Side-chain changes in a minibinder against an Asgard ArsR-type domain

The target was an ArsR-type helix-turn-helix domain-containing protein from the Asgard group of archaea. The site was a mostly helical surface, together with strand and loop residues near the C-terminus.

Target sequence: MSSKINNWLELINKKKSKKEYIKELKEKVQAIKKEEEFKKDLTYFTALGNELRLVILKLLESESLCTCVLAETFGMSESSISHHLRILENAGLIIGSKKGLYIAYYTKSNLIAELSEKE

Starting binder, 72 residues in three helices: MSKLLKRASRIADPAIRLLVYEGVNVLLRVEGGRYESEYKETGSEEAKRKSEYFKSMAAEFKKAIDELKAAQ

Here is the predicted structure of the unmutated complex.
């Protein structure tokens, strides 16, 4: 395994040891992961790239809904629906607000708020 | 083309890209509606400008959605 990387480095005429080269790549990976745009794109697009979550967002466009109503509507357990709501909420796409004994969910977008201030 | 549409357009899988375009379109319409309501309640010209801005972006995404669907 380690000899394969050394052979690759020789093939491409790289004048660094395996240790130095891999360390540099690991540092580049960390720098990329810390980029604000990369984190935002990963969070938002991953949350949106799911058919169930898209349908949930479309339902929330016109009204607030609780977990129990969504679970009944989709024929799923409340815990399964809560999983998807948590993904949307962590991405900043929906917000939960207490309404009596329920949590009512509404659409909200941190991305759109940022756009209104910068463009 | 907005910066947001440019970033989303880099999603290689057209099925995933369509889902993302649709979701962003929903969010833009919601925000445009919120500012429209604020304008109707307060008369704020800033709220009117923001409402029109978000609705214009939503139309841009709607066009991109329609183009993707036509290519399928």
């Amino acid at each position: 395994m380690s000899s394969k990387i050394n052979n690759w480095l020789e093939l491409i005429n790289k004048k660094k040891s395996k240790k130095e080269y891999i360390k540099e790549l690991k540092e580049k990976v960390q720098a990329i992961k810390k980029e604000e745009e990369f984190k935002k794109d990963l969070t938002y697009f991953t949350a949106l790239g799911n058919e169930l979550r898209l349908v949930i967002l479309k339902l929330l466009e016109s009204e607030s809904l609780c977990t129990c109503v969504l679970a009944e509507t989709f024929g799923m357990s409340e815990s399964s629906i809560s999983h998807h709501l948590r993904i949307l909420e962590n991405a900043g796409l929906i917000i939960g607000s207490k309404k009596g004994l329920y949590i009512a969910y509404y659409t909200k977008s941190n991305l759109i708020a940022e756009l209104s201030e910068k463009e | 083309m907005s910066k947001l549409l440019k970033r989303a357009s880099r999603i290689a899988d057209p099925a995933i890209r369509l889902l993302v375009y649709e979701g962003v379109n929903v969010l833009l319409r919601v925000e445009g509606g919120r500012y429209e309501s604020e304008y109707k309640e307060t008369g704020s010209e800033e709220a009117k400008r923001k409402s029109e801005y978000f609705k214009s972006m939503a139309a841009e995404f709607k066009k991109a959605i329609d183009e993707l669907k036509a290519a399928q």

Every structure and binding outcome here was computed, not measured. Mutations always refer to the binder, and each mutant was compared with the parent sequence, meaning the best design up to that point.

1. I11F and V26Q changed a loop residue that rested on target F45 and a helix 2 residue that lay against target E61. Predicted binding was reduced, and both were dropped. The mutant could not be placed on the target with confidence, so its contacts are unknown. Extra bulk near target F45 or a polar group at binder position 26 could have been responsible.

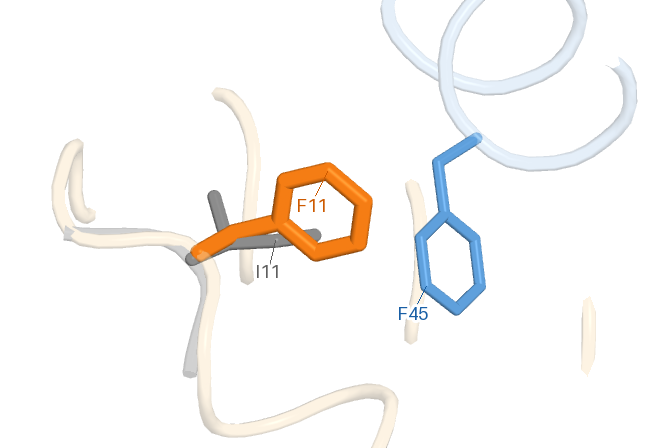
I11F beside target F45, overlaid on the parent's pose, with the old side chain gray, the new one orange and target residues blue. Each close-up shows one of several predicted models, with close polar atoms joined by dashes; the text follows the consensus of the predictions, so the two can differ.

2. L4A shortened a helix 1 leucine that contacted target L111 and L115, while R34Y replaced a helix 2 arginine that hydrogen-bonded to the backbone of target T107. The pair underperformed in silico and was discarded. No reliable complex emerged. Alanine offers less hydrophobic surface and tyrosine lacks arginine's flexible reach, so either may have contributed.

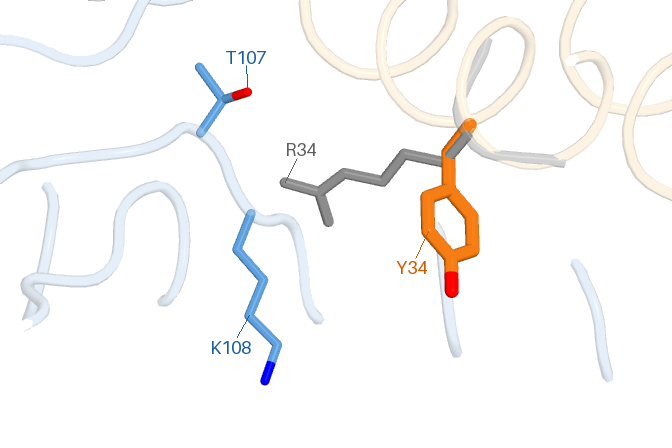
R34Y near target T107 and K108, overlaid on the parent's pose.

3. V30A trimmed a helix 2 valine lying against target E61 and T107, and M57H replaced a helix 3 methionine that met target L115. Predicted affinity increased, and this became the parent sequence. The alanine only grazed target T107, and the histidine had no consistent partner. Binder V26 gained target L57 and binder L27 gained target T107, while binder E22 stopped packing against target K58. Perhaps the smaller residue let helix 2 settle differently, but the mutations were not separated.

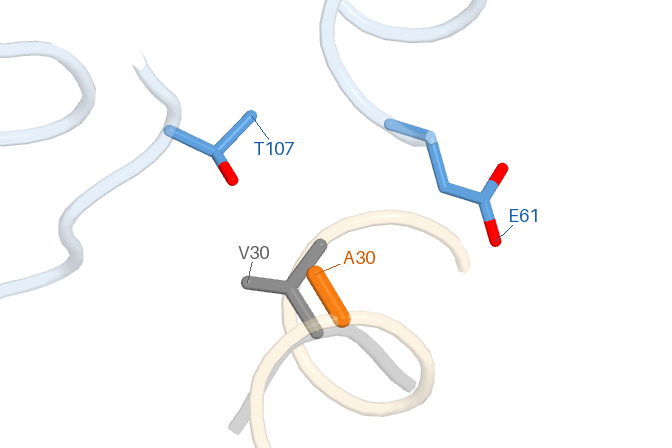
V30A with target E61 and T107.

4. I16F enlarged a helix 2 residue that had only brushed target G49. It was computed to be favorable and was kept. The phenylalanine packed against target F45 and G49, and binder K3 formed a salt bridge with target E37. Glycine leaves an open space on a protein surface, and the ring probably covered it while reaching an aromatic neighbor.

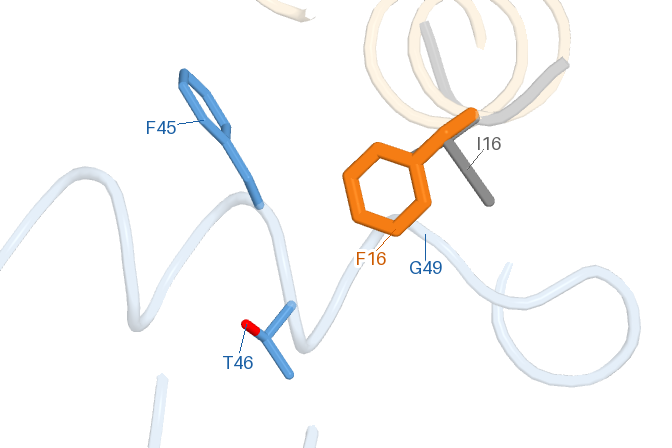
I16F with target F45, T46 and G49.

5. F54L exchanged a helix 3 ring, in contact with target I112, for a smaller aliphatic group. Predicted binding was improved, so the leucine stayed. It touched both L111 and I112 of the target. Binder E31 also gained hydrogen bonds to target S109 and the backbone of target L111, and contact with target N110. Leucine may have let this stretch of the target fit more closely.

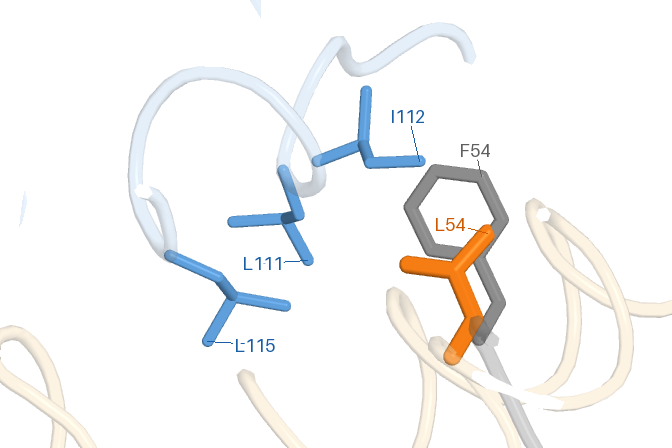
F54L with target L111, I112 and L115.

6. Y53R replaced a helix 3 tyrosine that by then lay on target L115. The mutant outperformed the parent sequence in silico and succeeded it. The arginine ran alongside target S116 and K118. Binder L27 and L28 shifted from target L93 and L111, respectively, to target I112; binder L4 gained target L111; and binder R7 lost a salt bridge to target E114. A long, flexible, polar side chain plausibly suited the target's charged tail better than a ring did.

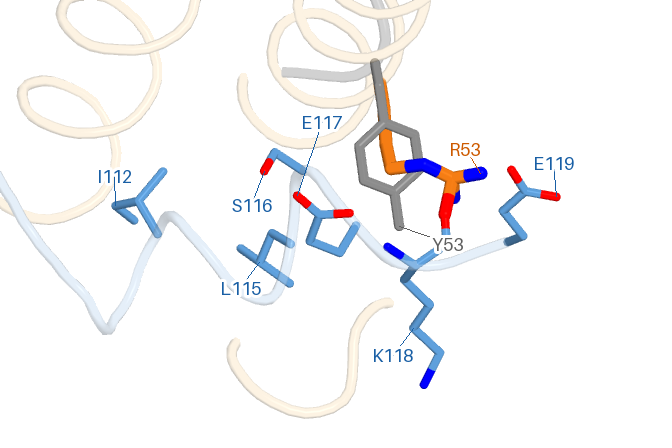
Y53R with target I112 and L115 through E119.

7. V26I added a carbon to a helix 2 valine nestled against target L57, K58 and E61. Predicted affinity decreased sharply, and valine was retained. Isoleucine kept those neighbors and added target L54, but binder R29 now sat close to the like-charged target K58. Crowding and repulsion may have outweighed the extra packing.

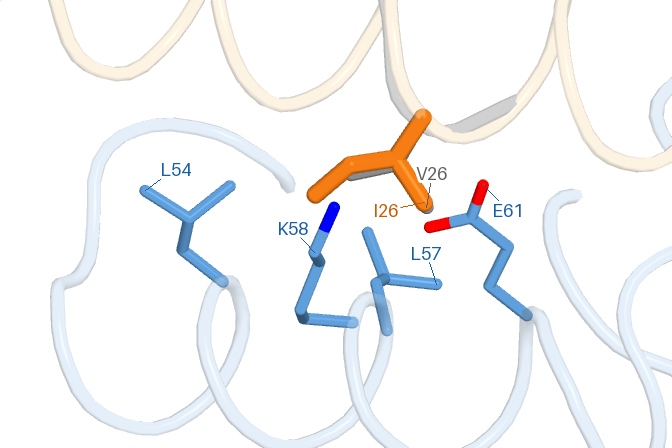
V26I with target L54, L57, K58 and E61.

8. K3A removed a helix 1 lysine that had no lasting target contact at this stage, and R34Q replaced the arginine hydrogen-bonded to target T107, including its backbone. The combination was computed to be unfavorable and was set aside. The alanine just reached target E119, while the glutamine lost the hydrogen bonds and scarcely met target T107. Binder L4 and L27 lost hydrophobic contacts and binder L28 swapped partners. These losses apparently outweighed new polar contacts from binder R7 and E31.

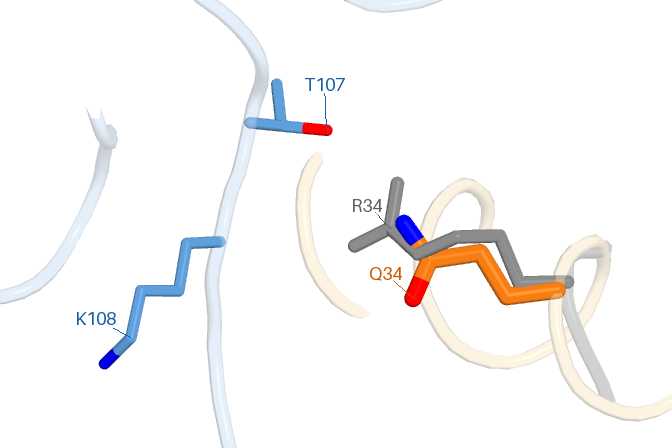
R34Q with target T107 and K108.

9. E22M made a helix 2 glutamate, which leaned on target L54, nonpolar. The mutant underperformed in silico and was not kept. Methionine touched the same leucine and nothing new, so the contacts explain little. Losing a negative charge near target K58 is one possible cause.

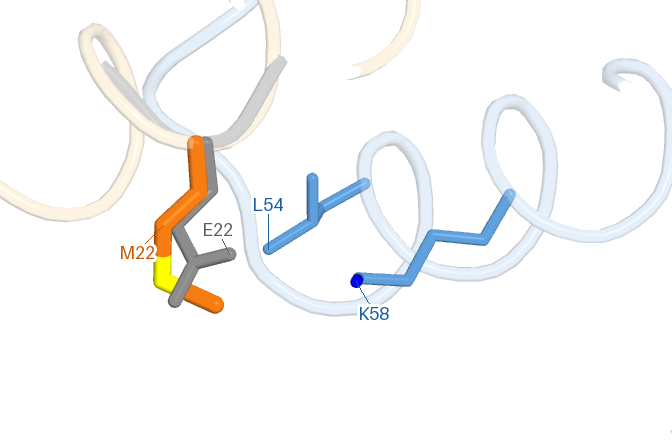
E22M with target L54 and K58.

10. E22D shortened that glutamate beside target L54, Y35F removed the hydroxyl from a helix 2 tyrosine that skimmed target S116, and H57F replaced the histidine, now in contact with target L115. Predicted binding was greatly reduced, and the parent sequence stood. The aspartate kept target L54 and formed a salt bridge with target K58, and the phenylalanines packed on target S116 and L115. Binder A30 lost the contact it had acquired with target E61. These mostly reasonable contacts do not account for so large a drop.

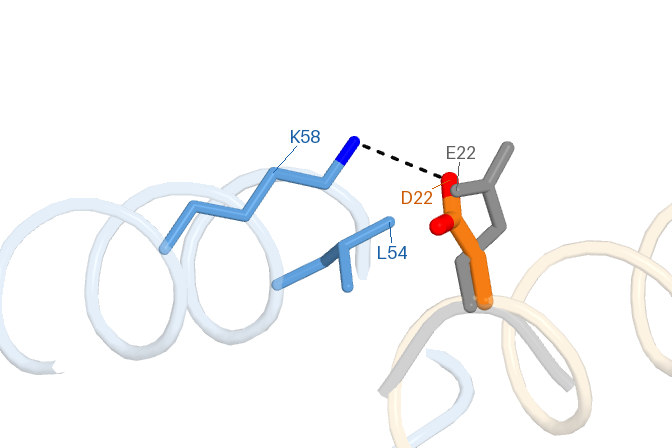
E22D with target L54 and K58.

11. H57F alone swapped the helix 3 histidine beside target L115 for a more hydrophobic ring. It was predicted to be damaging and was dropped. Phenylalanine kept that contact, but binder L4 lost target L111 and binder L27 lost target I112, suggesting that the larger ring disturbed nearby packing. The decline was smaller than in mutant 10, so E22D, Y35F or both probably added to the cost there.

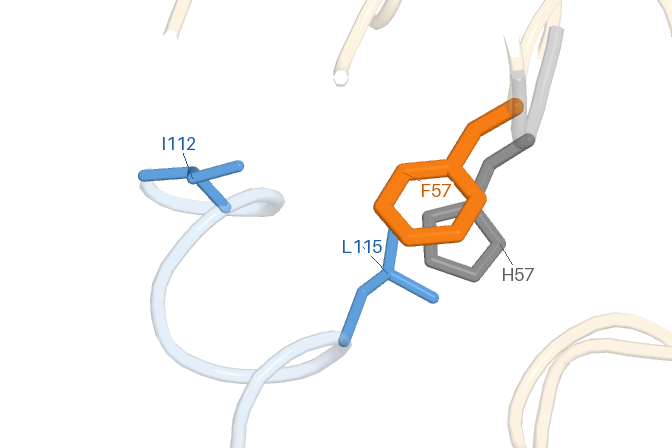
H57F with target I112 and L115.

12. L19I moved the branch point of a helix 2 side chain that covered target G49, N50 and E51. It was computed to be strongly unfavorable, so leucine remained. Isoleucine held target G49 and reached target L54 but left the other two, and binder F16 came away from target F45. Shape seems to have mattered here, since the two residues are equal in size and similarly hydrophobic.

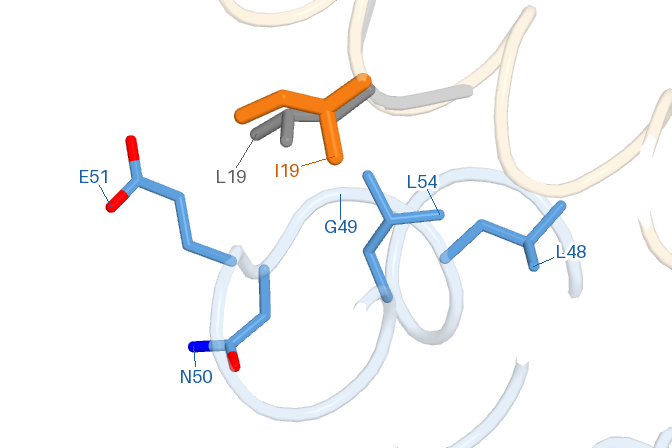
L19I with target L48, G49, N50, E51 and L54.

13. R7Y replaced the helix 1 arginine that formed salt bridges with target E37 and D41. Predicted affinity decreased steeply, and the mutation was rejected. The modelled placement was too uncertain to assign contacts. A neutral ring cannot balance two carboxylates, which is the likely explanation.

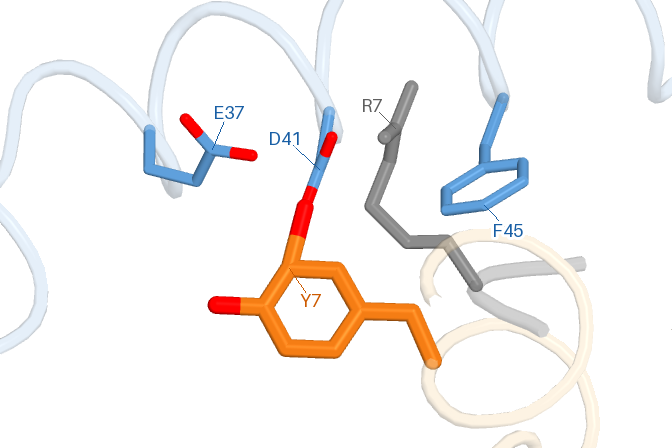
R7Y with target E37, D41 and F45.

14. A30P put proline into helix 2, where alanine touched target E61. The mutant fell far below the parent sequence in silico and went no further. Proline kept that contact and binder L4 gained target L115, but binder R34 lost one of its hydrogen bonds to target T107. Proline lacks a backbone NH and may have distorted the helix one turn before that arginine.

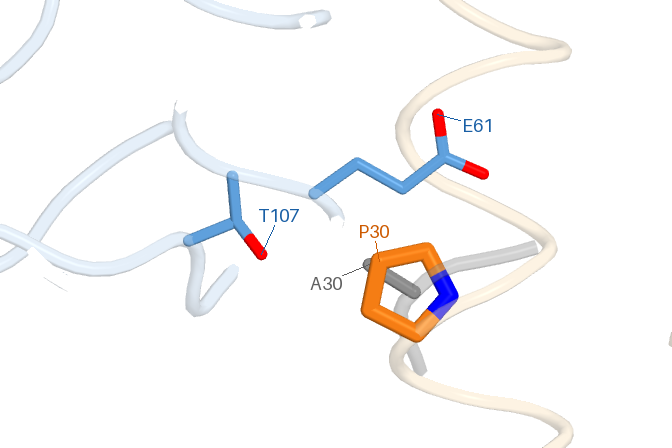
A30P with target E61 and T107.

15. R7E reversed the charge facing target E37 and D41, and I11R put a charge in the loop position resting on target F45. Together they were predicted to be severely damaging, and neither was kept. There was no dependable pose. Repulsion between acids would fit the R7Y result, though losing a compact hydrophobic contact at target F45 could also have hurt.

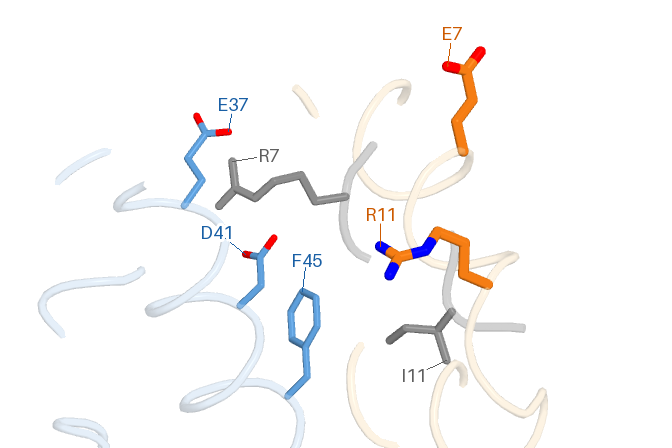
R7E and I11R with target E37, D41 and F45, overlaid on the parent's pose.

16. R34Q alone shortened and neutralized the helix 2 arginine that hydrogen-bonded to target T107. Predicted binding was much reduced, and arginine stayed. Glutamine preserved the backbone hydrogen bond but lost the other, while binder E31 gained contacts with target K108 and S109. With R34Y and mutant 8, this suggests that arginine's reach and multiple donors mattered. The contacts leave unclear why the drop was milder when K3A was present.

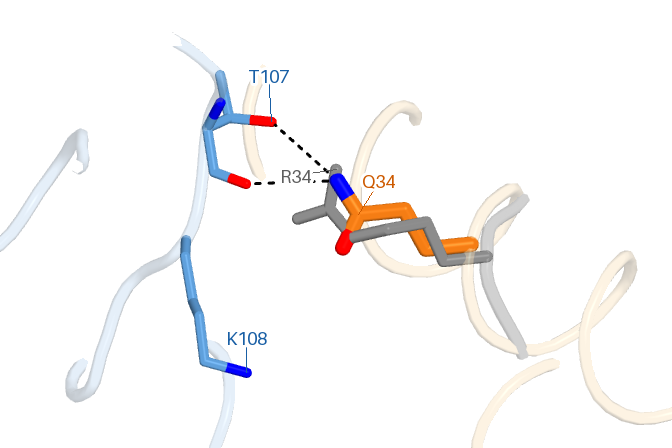
R34Q with target T107 and K108.

17. F16S removed the ring covering target F45 and G49, while G23F added one further along helix 2, at a glycine that lightly touched target L48, L54 and L57. The pair was computed to be highly unfavorable and was discarded. No trustworthy complex was obtained. Serine presumably gave up the gain from I16F, and phenylalanine may not have fitted where glycine allowed a close approach; their shares are unknown.

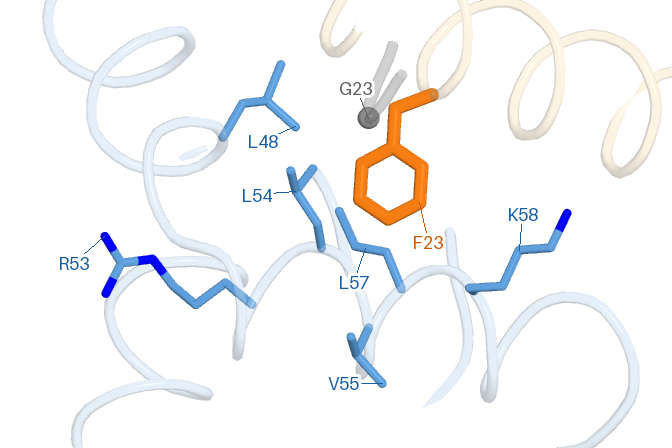
G23F with target L48, R53, L54, V55, L57 and K58.

18. V20W greatly enlarged a helix 2 valine seated against target F45 and L48. Predicted affinity decreased substantially, and valine was kept. The binder's position on the target became uncertain. Tryptophan was probably too big for a space that valine already filled.

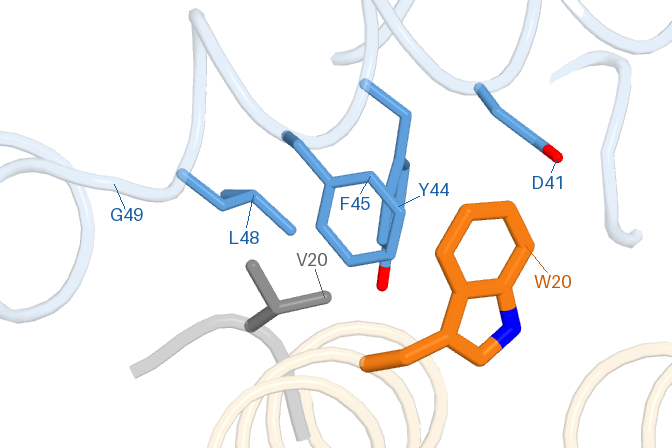
V20W with target D41, Y44, F45, L48 and G49.

19. A8V enlarged a helix 1 alanine touching target F45, while G32A in helix 2 and K62Q in helix 3 changed residues with no persistent target contact. The set was predicted to be advantageous and was adopted. Valine stayed on target F45, and the other two remained out of contact. Binder L28 gained target L115, and binder L4 lost a contact with target F45. Better filling by valine or a steadier helix with alanine could explain the gain, but no mutation was tested alone.

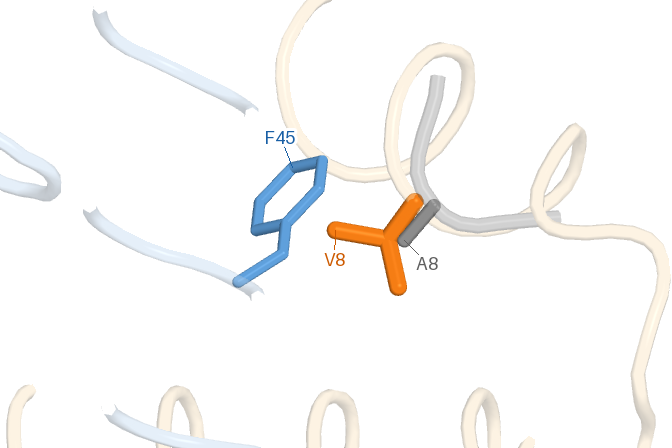
A8V with target F45.

Mutant 19 was the best design overall, with a confidently modelled interface and far better predicted binding than the start. It carried A8V, I16F, V30A, G32A, Y53R, F54L, M57H and K62Q.

Final sequence: MSKLLKRVSRIADPAFRLLVYEGVNVLLRAEAGRYESEYKETGSEEAKRKSERLKSHAAEFQKAIDELKAAQ

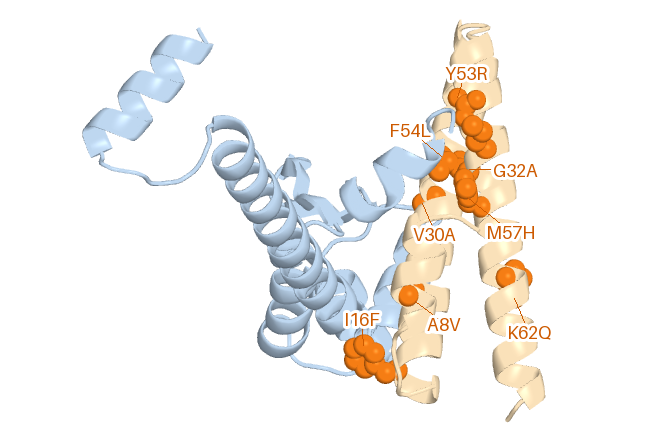
The final complex, with the target pale blue, the binder pale orange and side chains that differ from the start as orange spheres.

For this target, the predictions favored closely fitted hydrophobic groups around F45 and G49: the binder's F16 and L19, with compact V8, I11 and V20. They also favored the binder's small V26 and A30 facing target E61. The hydrophobic patch at target L111, I112 and L115 was covered by binder L4, L27, L28 and L54, with histidine preferred to phenylalanine at binder position 57.

Around these patches, the predictions favored binder arginines at position 7 for target E37 and D41, at 34 for target T107, and at 53 for the target's tail. Binder E22 and R29 supplied opposite charges to target K58 and E61. The changes to avoid, by these predictions, were added bulk at binder positions 20 and 26, and possibly 23, isoleucine at 19, proline at 30, and loss of arginine at 7 or 34.